# Designing an antibody Fv against a Methanoregula Fido domain

The target is a Fido domain-containing protein from an unclassified Methanoregula, and the sequence here may cover just one domain. The site is mostly helical, with acidic, basic and hydrophobic side chains.

Target sequence: MKNLTVEQVEAVHRRLIEEAHGDTRVVSEANLLQMVFRANMTENGVLRASLVFWSLCAFPAFREGNERIALAMAEQVLADNGYCITGDRSALLVLARRIREYSAEPEDIDQWMIDNTRIVFER

Starting Fv: VH: EVKLVESGGGLVQPGGSLTLSCATSGFTFSLKAMYWVRQTPEKRLEWVAYIKLMTGRTYYSDAVKGRFTISRDNAKNTLFLQMSRLKSEDTAVYYCARLINFRLDYWGQGTSVTVSS VL: DVVMTQTPLSLPVSLGDQASISCRSSQSDLYSDASLFLHWYLQKPGQSPKLLIYKASDRASGVPDRFSGSGSGTDFTLKISRVEAEDLGVYFCSQGLQTPSITFGGGTKLEIK

This is the structural model for those sequences.
């Protein structure tokens, strides 16, 4: 399983925000480093994607686009590990709002990912 | 095929105790959050208790909080509801149900609990 | 504190009729995607409830296309285009905006005239 890097996350974020002419500023490099460290310690690809989504929503690292980067990076982690999302992505946007509003827990993201992903290649 | 089978219901006096079981098969039980839902004699459906998959964290409706305990044995694929200090208002058919994507996609057949003197 | 109001409580029909059941949520519509949490269950006589419609409009596996759901915000509708004998029973809507809380409507009994 390939390690995630802060540079990768920042590059994806810049791409997403440039299209909207938004602010690409990183406001907490510490949050990014901590998320990347925890993600790389997570061996299960589905649970790694869940942790990435949770962390970027719960501990914002960017001036704007934290929920968008959370979804994009979770999908990237899933794809890199041979998974795809099978469910409705709009549910992840609801979960992101619940995280922001302190009404979701990390396990809620885990449950959704387990129920809404499948393997698309075998090793 | 998914199967959920409740058992342990019966007649009990007010203040008594009862433990319900829900045997599961046809899915990976340890990876699913589970509910107990009850149907009153008036046919109203009410959620009772909820247990998460990983942490096993438990939640209860206000009507049963402090009296009921939901638990799971993942090795035996079995969900439990320990009920104590039962009241006449607890008379209902009790269902276990599997949570997927904010909905209860499979329900058991139910087990009847009657609390009367 | 959400209250789900179903109307009618009893719906007598002849076989082949169209049937329409309403479900209204008491919560204000602060979320444009409230339908993600709105589901319909059918409890046939002597059976447990079974998922019929989820996310307001999506049919569960094996549910015939004569069942359709619609609505948004606080007002939702279940329609049966041509009632068959197997459709008889009690229909419940539910909404669970905040896990673990699930609120069910009071039920609508679909029965033969």
């Amino acid at each position: 399983m390939k390690n995630l890097t802060v540079e990768q996350v920042e590059a994806v974020h810049r791409r997403l925000i440039e299209e909207a002419h938004g602010d690409t500023r990183v406001v907490s490099e510490a949050n990014l480093l901590q998320m990347v460290f925890r993600a790389n310690m997570t061996e299960n690809g589905v649970l790694r994607a869940s942790l990435v989504f949770w962390s970027l929503c719960a501990f914002p690292a960017f001036r704007e686009g934290n929920e968008r980067i959370a979804l994009a990076m979770a999908e990237q982690v899933l794809a890199d590990n041979g998974y795809c999302i099978t469910g409705d992505r709009s549910a992840l946007l609801v979960l992101a709002r619940r995280i922001r509003e302190y009404s979701a827990e990390p396990e809620d993201i885990d449950q959704w990912m387990i129920d809404n992903t499948r393997i698309v290649f075998e090793r | 095929e998914v199967k959920l089978v409740e058992s342990g219901g019966g007649l009990v006096q007010p203040g008594g105790s009862l433990t319900l079981s829900c045997a599961t098969s046809g899915f990976t039980f340890s990876l699913k959050a589970m509910y107990w839902v009850r149907q009153t004699p008036e046919k109203r459906l009410e959620w009772v208790a909820y247990i998460k998959l990983m942490t096993g964290r438990t939640y209860y409706s206000d009507a049963v909080k402090g009296r009921f305990t939901i638990s799971r044995d993942n090795a035996k694929n079995t969900l439990f509801l320990q009920m104590s200090r039962l009241k006449s208002e607890d008379t209902a058919v009790y269902y276990c149900a599997r949570l997927i994507n904010f909905r209860l996609d499979y329900w058991g057949q139910g087990t009847s609990v009657t609390v009367s003197s | 504190d959400v209250v789900m109001t179903q109307t009618p409580l009893s719906l007598p029909v002849s076989l082949g009729d169209q049937a329409s059941i309403s479900c209204r949520s008491s919560q204000s519509d602060l979320y444009s995607d409230a339908s993600l949490f709105l589901h319909w269950y059918l409890q046939k006589p002597g059976q447990s409830p079974k998922l019929l419609i989820y996310k307001a409009s999506d049919r569960a596996s094996g549910v015939p296309d004569r069942f359709s759901g619609s609505g948004s915000g606080t007002d939702f509708t279940l329609k049966i285009s041509r009632v068959e004998a197997e459709d008889l029973g009690v229909y419940f809507c539910s909404q669970g905006l905040q896990t673990p809380s699930i609120t069910f409507g009071g039920g609508t009994k679909l029965e033969i005239k």

Residues are numbered sequentially along each chain. Those labelled heavy or light belong to the antibody. All structures are predictions, and effects on binding are judged from these models, without experiments. Each step is compared with the reference, the best design up to that point.

## The heavy-chain loops

Step 1, heavy Asn101Lys/Phe102Ser, is predicted to be severely damaging. In the starting design, these CDR-H3 residues make complementary contacts: Asn101 hydrogen-bonds to target Asn116, while Phe102 rests against target Ala91 and Leu95. The variant cannot be placed reliably on the target. Removing an aromatic surface and putting a charge in place of an amide could each contribute.

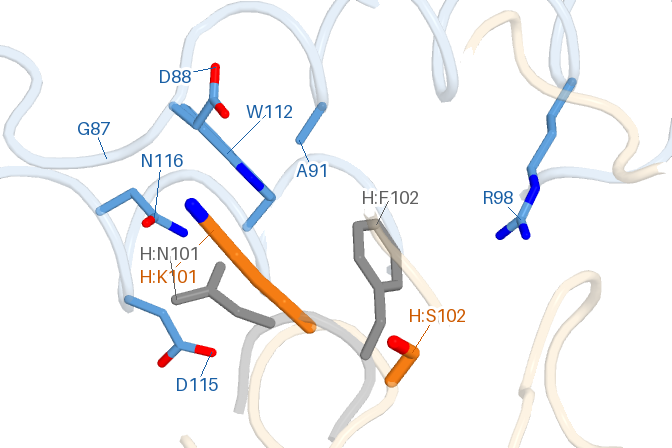
Heavy Asn101Lys/Phe102Ser is overlaid on the earlier pose near target Ala91, Trp112 and Asn116, with old side chains gray, new ones orange and target residues blue. The close-ups each come from a single predicted structure, whose polar contacts are dashed; the text counts only contacts that most of the models share.

In step 2, heavy Thr55Ser/Ile100Phe raises predicted affinity and becomes the reference. Ser55 gives up threonine's hydrogen bonds and packing with target Glu107, and heavy Met54 loses its hold on target Leu47 and Glu107. Phe100 lies against target Asp115, as isoleucine does, and heavy Arg57 adds packing with target Glu105. The broader ring may offset the losses, but neither mutation is tested alone.

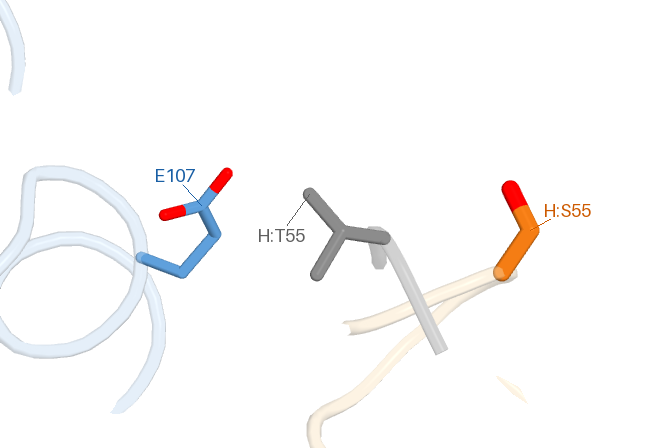
Heavy Thr55Ser is shown beside target Glu107.

## CDR-L1 and CDR-H1

Step 3 introduces light Tyr31Trp/Ser32Lys, and predicted affinity is much lower. In the reference, Tyr31 leans on target Arg97 and Ser32 only grazes it. Neither replacement keeps a stable contact, and the pose shifts. A larger ring may fit poorly here, or the lysine may be repelled by the arginine.

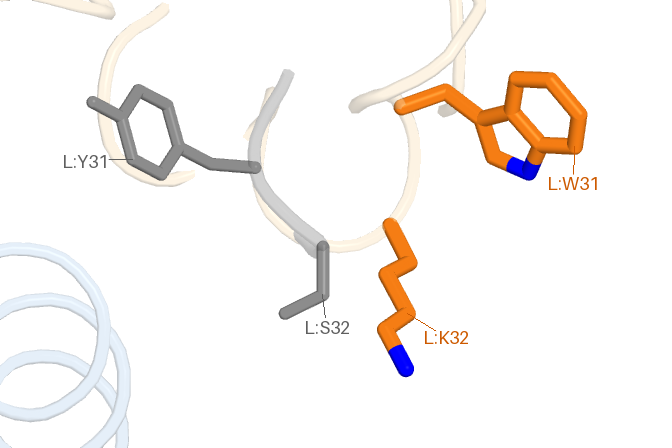
Light Tyr31Trp/Ser32Lys is shown with the old binder overlaid on the new pose and no target residue near enough to draw.

Step 4, light Tyr31His/Ser32Asn, is predicted to be tolerated, and the reference stays. His31 takes over the packing against target Arg97, while Asn32 makes no lasting contact. Light Leu36 also loses touch with target Ala91. A smaller ring and a neutral neighbour appear to serve about as well as the original pair.

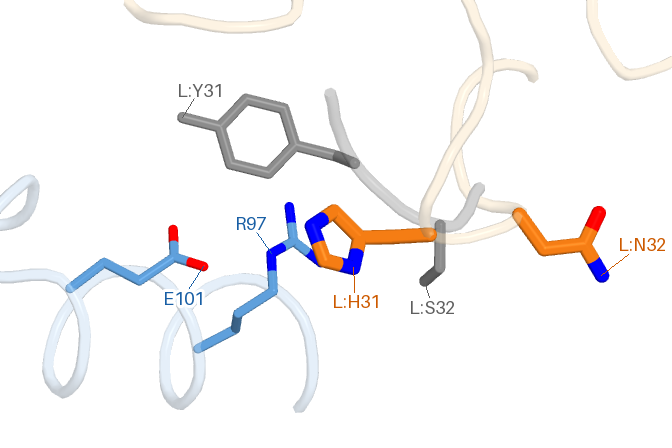
Light Tyr31His/Ser32Asn is shown near target Arg97 and Glu101, with the old binder overlaid on the new pose.

Step 5 combines heavy Lys32Phe with light Tyr31Asn and is predicted to weaken binding sharply. No dependable pose emerges. The mutations remove both the lysine's salt bridge to target Asp115 and the tyrosine's contact with target Arg97, so this step alone cannot say which matters more.

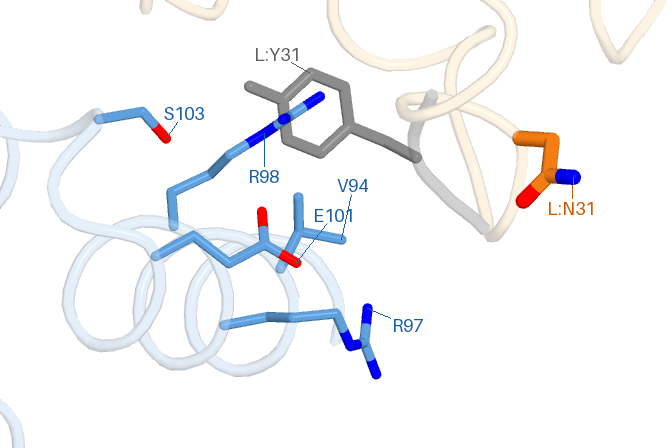
Light Tyr31Asn is shown among target Val94, Arg97, Arg98, Glu101 and Ser103.

With heavy Leu31Ile and light Tyr31Thr in step 6, predicted affinity is about the same, and neither is retained. Heavy Ile31 reproduces leucine's packing on target Ile114 and its backbone hydrogen bond to target Gln111. Light Thr31 lets go of target Arg97 at no evident cost. That contact therefore seems dispensable, which points toward the lost heavy Lys32 as the larger problem in step 5.

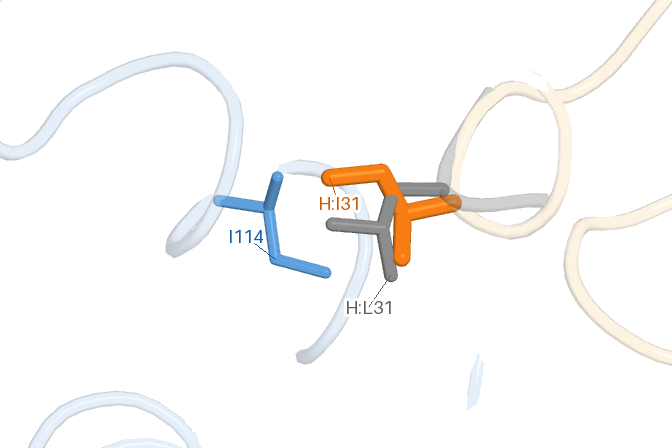
Heavy Leu31Ile is shown next to target Ile114.

## The acidic face

The step 7 variant, heavy Lys52Ser/Arg57Ala, is predicted to bind more weakly. In the reference, Lys52 forms salt bridges with target Glu105 and Asp108, and Arg57 also pairs with Glu105. Without them the antibody adopts a different pose, where Ser52 hydrogen-bonds to target Asp115 and Ala57 has no regular partner. The two positive charges probably help locate CDR-H2 on this acidic patch.

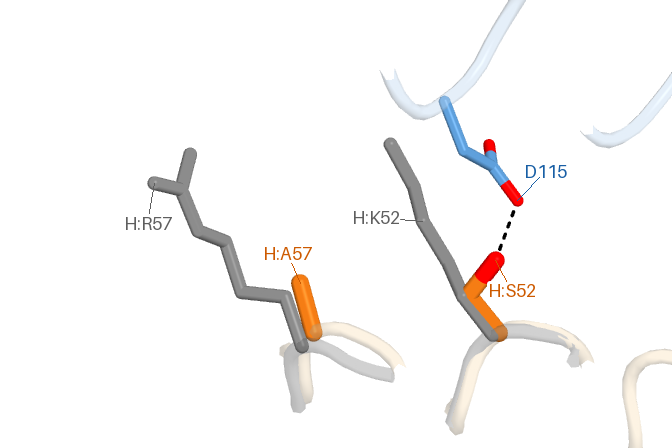
Heavy Lys52Ser/Arg57Ala is shown near target Asp115, with the old binder overlaid on the new pose.

Heavy Tyr59Arg/Phe100His, step 8, also lowers predicted affinity. Arg59 turns a hydrogen bond with target Glu105 into a salt bridge, His100 still sits against target Asp115, and heavy Lys52 regains contact with target Glu107. These contacts do not explain the loss. Possibly Glu105 gains little from another cation, or histidine packs less well than phenylalanine.

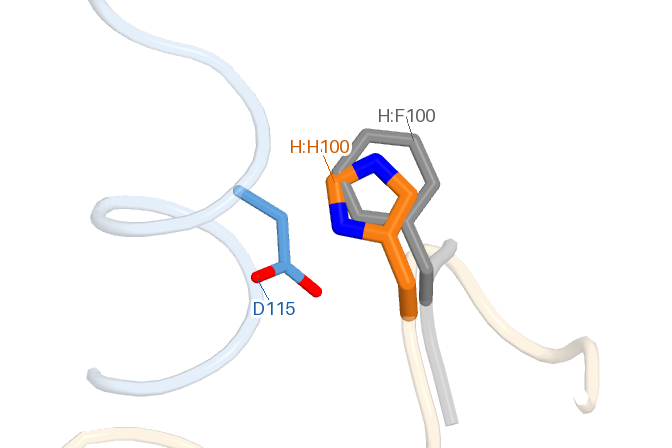
Heavy Phe100His is shown against target Asp115.

Step 9 pairs heavy Met54Arg with light Gln98Lys and is predicted to strengthen binding, so both carry forward. Neither old residue has a persistent contact in the reference. Heavy Arg54 now forms a salt bridge with target Asp110, whereas light Lys98 only brushes target Arg98. The new charge pair is the likelier cause, though the mutations are not separated.

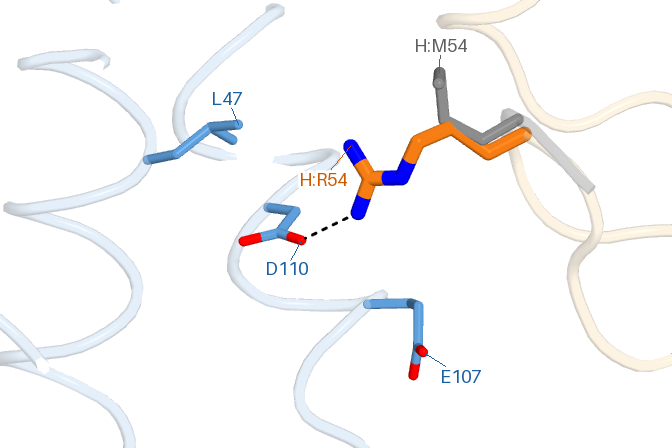
Heavy Met54Arg is shown with target Leu47, Glu107 and Asp110.

## The periphery of the site

Step 10, heavy Leu31Asp with light Leu97Tyr, is predicted to be advantageous and gives a new reference. Heavy Asp31 preserves the contact with target Ile114 and the backbone bond to target Gln111. Light Tyr97 keeps its backbone bond to target Arg98 and adds a hydrogen bond to target Arg97. Tyrosine offers a polar tip that leucine lacks, which may account for the gain, though Asp31 could share in it.

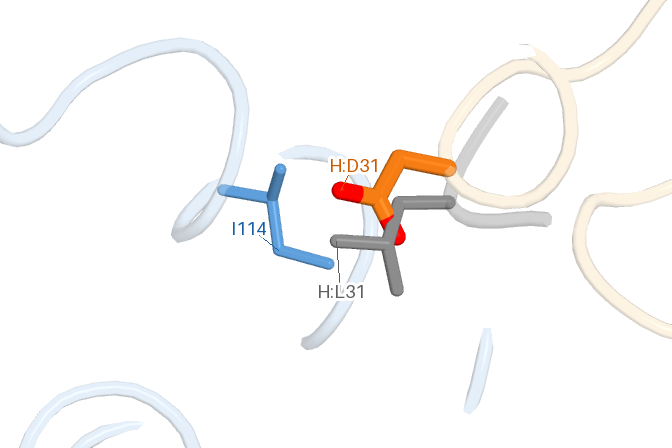
Heavy Leu31Asp is shown beside target Ile114.

For heavy Arg57Asn with light Asp33Leu in step 11, predicted affinity is lower. Heavy Asn57 reduces the salt bridge and packing at target Glu105 to a hydrogen bond. Light Leu33 touches target Val94, as aspartate does. New hydrogen bonds reach target Glu105, Gln111 and Trp112, but heavy Asp31 loses its bond to Gln111 and light Tyr31 leaves target Arg97. The extra bonds may be poor compensation for a charge pair.

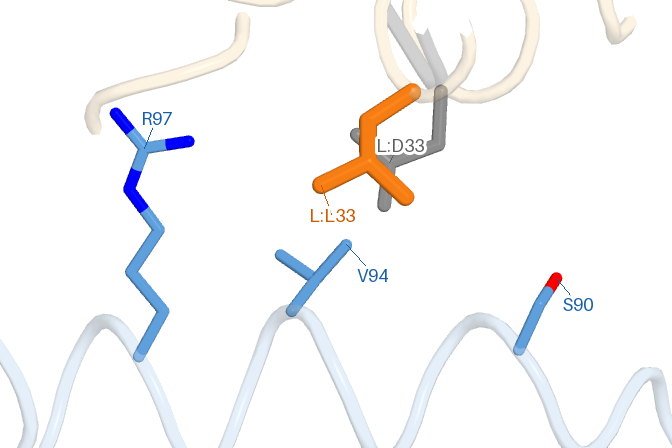
Light Asp33Leu is shown near target Ser90, Val94 and Arg97.

Step 12 brings heavy Asp31Glu/Gly56Leu, which is predicted to weaken binding. Glu31 still meets target Ile114, but both it and heavy Ala33 lose their backbone bonds to target Gln111. Leu56 drops glycine's marginal contact with target Glu107, while heavy residues 53 to 55 gain backbone bonds to that glutamate. The loops seem to settle differently, trading away a more useful hold on Gln111.

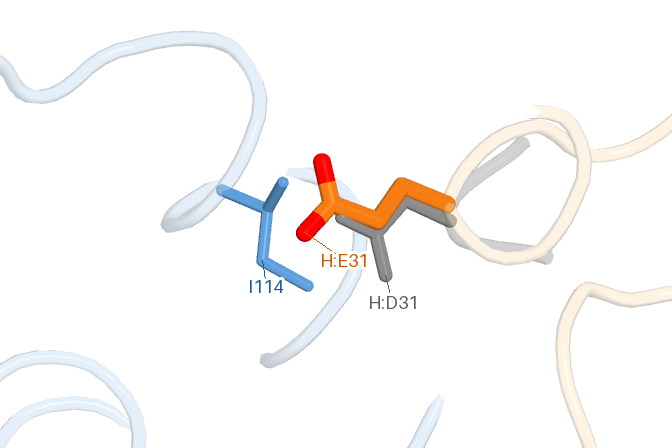
Heavy Asp31Glu is shown next to target Ile114.

## The hypervariable loops along the helices

In step 13, heavy Arg57Asn/Tyr59Met is predicted to bind far more weakly. Asn57 again offers target Glu105 only a hydrogen bond, and Met59 loses tyrosine's faint contact with it. In step 11, heavy Tyr59 hydrogen-bonds to Glu105 when the arginine is gone. Methionine cannot do so, which may explain the steeper fall.

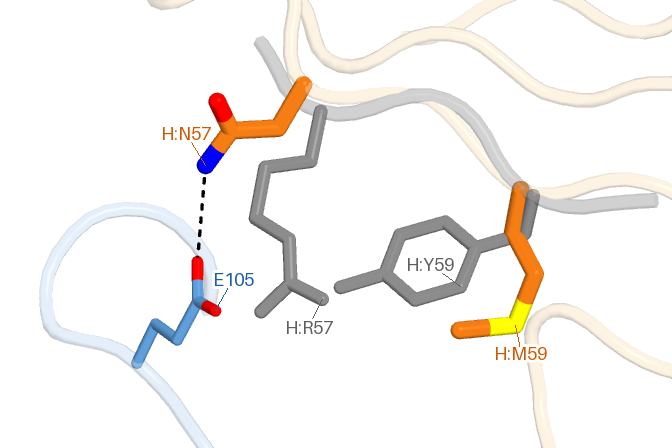
Heavy Arg57Asn/Tyr59Met is shown by target Glu105.

Step 14 adds two hydroxyls through heavy Phe100Tyr and light Phe37Tyr, and predicted affinity drops. Heavy Tyr100 stays against target Asp115 and gains a hydrogen bond to its backbone. Light Tyr37 hydrogen-bonds to target Arg98 but no longer packs against it or target Val94. Heavy Tyr59 also gains a bond to target Glu105. The lost nonpolar contact plausibly outweighs these additions, since polar groups must shed water to form them.

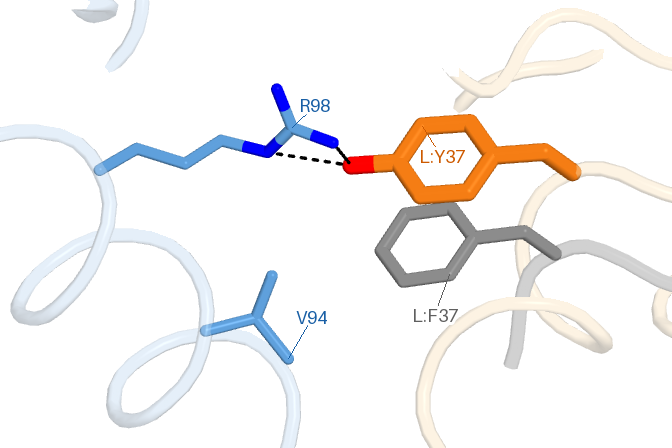
Light Phe37Tyr is shown with target Val94 and Arg98.

Heavy Lys32Leu/Lys52Tyr in step 15 is predicted to be highly damaging. It removes salt bridges to target Asp115, Glu105 and Asp108, and the model finds no convincing placement. Together with steps 5 and 7, this suggests that neutral side chains are poor substitutes for these lysines.

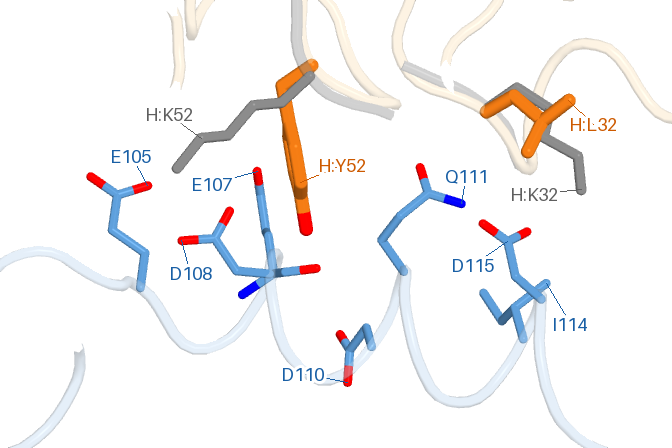
Heavy Lys32Leu/Lys52Tyr is overlaid on the earlier pose near target Glu105, Asp108, Gln111 and Asp115.

Step 16, heavy Ala33Val with light Leu36Ile, is predicted to bind more weakly. Heavy Val33 keeps the backbone bond to target Gln111 and adds packing there, light Ile36 still touches target Ala91, and heavy Tyr59 gains a bond to target Glu105. The contacts leave the decline unexplained, although β-branched side chains might strain the loops.

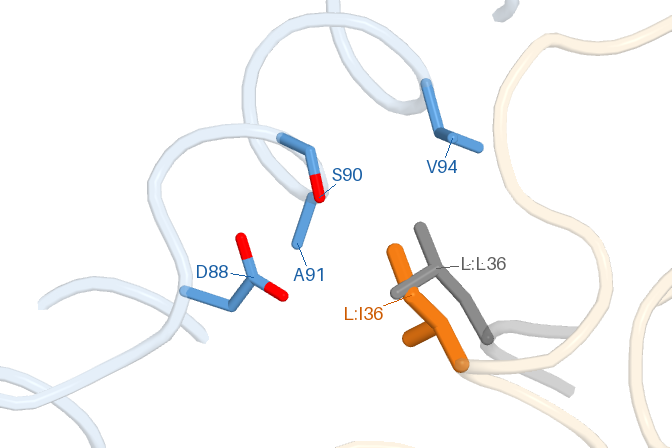
Light Leu36Ile is shown among target Asp88, Ser90, Ala91 and Val94.

## What the predictions favor

The best design is the reference from step 10, carrying heavy Leu31Asp/Met54Arg/Thr55Ser/Ile100Phe and light Leu97Tyr/Gln98Lys. It is predicted to bind much more tightly than the starting Fv, with a confidently modelled interface.

Final Fv: VH: EVKLVESGGGLVQPGGSLTLSCATSGFTFSDKAMYWVRQTPEKRLEWVAYIKLRSGRTYYSDAVKGRFTISRDNAKNTLFLQMSRLKSEDTAVYYCARLFNFRLDYWGQGTSVTVSS VL: DVVMTQTPLSLPVSLGDQASISCRSSQSDLYSDASLFLHWYLQKPGQSPKLLIYKASDRASGVPDRFSGSGSGTDFTLKISRVEAEDLGVYFCSQGYKTPSITFGGGTKLEIK

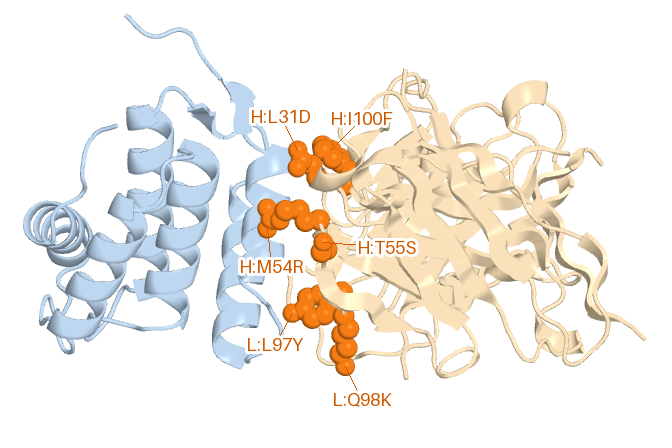
The final complex shows the target in pale blue and the binder in pale orange, with side chains that differ from the start as orange spheres.

Above all, the predictions favor positive heavy-chain residues facing the target's acids: Lys32 at Asp115, Lys52 at Glu105 and Asp108, Arg54 at Asp110, and Arg57 at Glu105. Backbone bonds from heavy residues 31 and 33 to target Gln111 accompany these. In heavy CDR-H3, the preferred combination is Phe100 against target Asp115, Asn101 bonded to target Asn116, and Phe102, which now lies on target Trp112.

On the light chain, the models favor nonpolar Leu36 and Phe37 over target Ala91 and Val94, and Tyr97 hydrogen-bonding to target Arg97 and Arg98. Light Lys55 pairs with target Asp88 but is never varied. Light position 31 appears to accept histidine or threonine.

Because mutations come in pairs, these assignments remain inferences. The predictions argue against neutralizing the heavy-chain cations, placing tryptophan and lysine together at light positions 31 and 32, or exchanging aromatic packing for extra hydrogen bonds.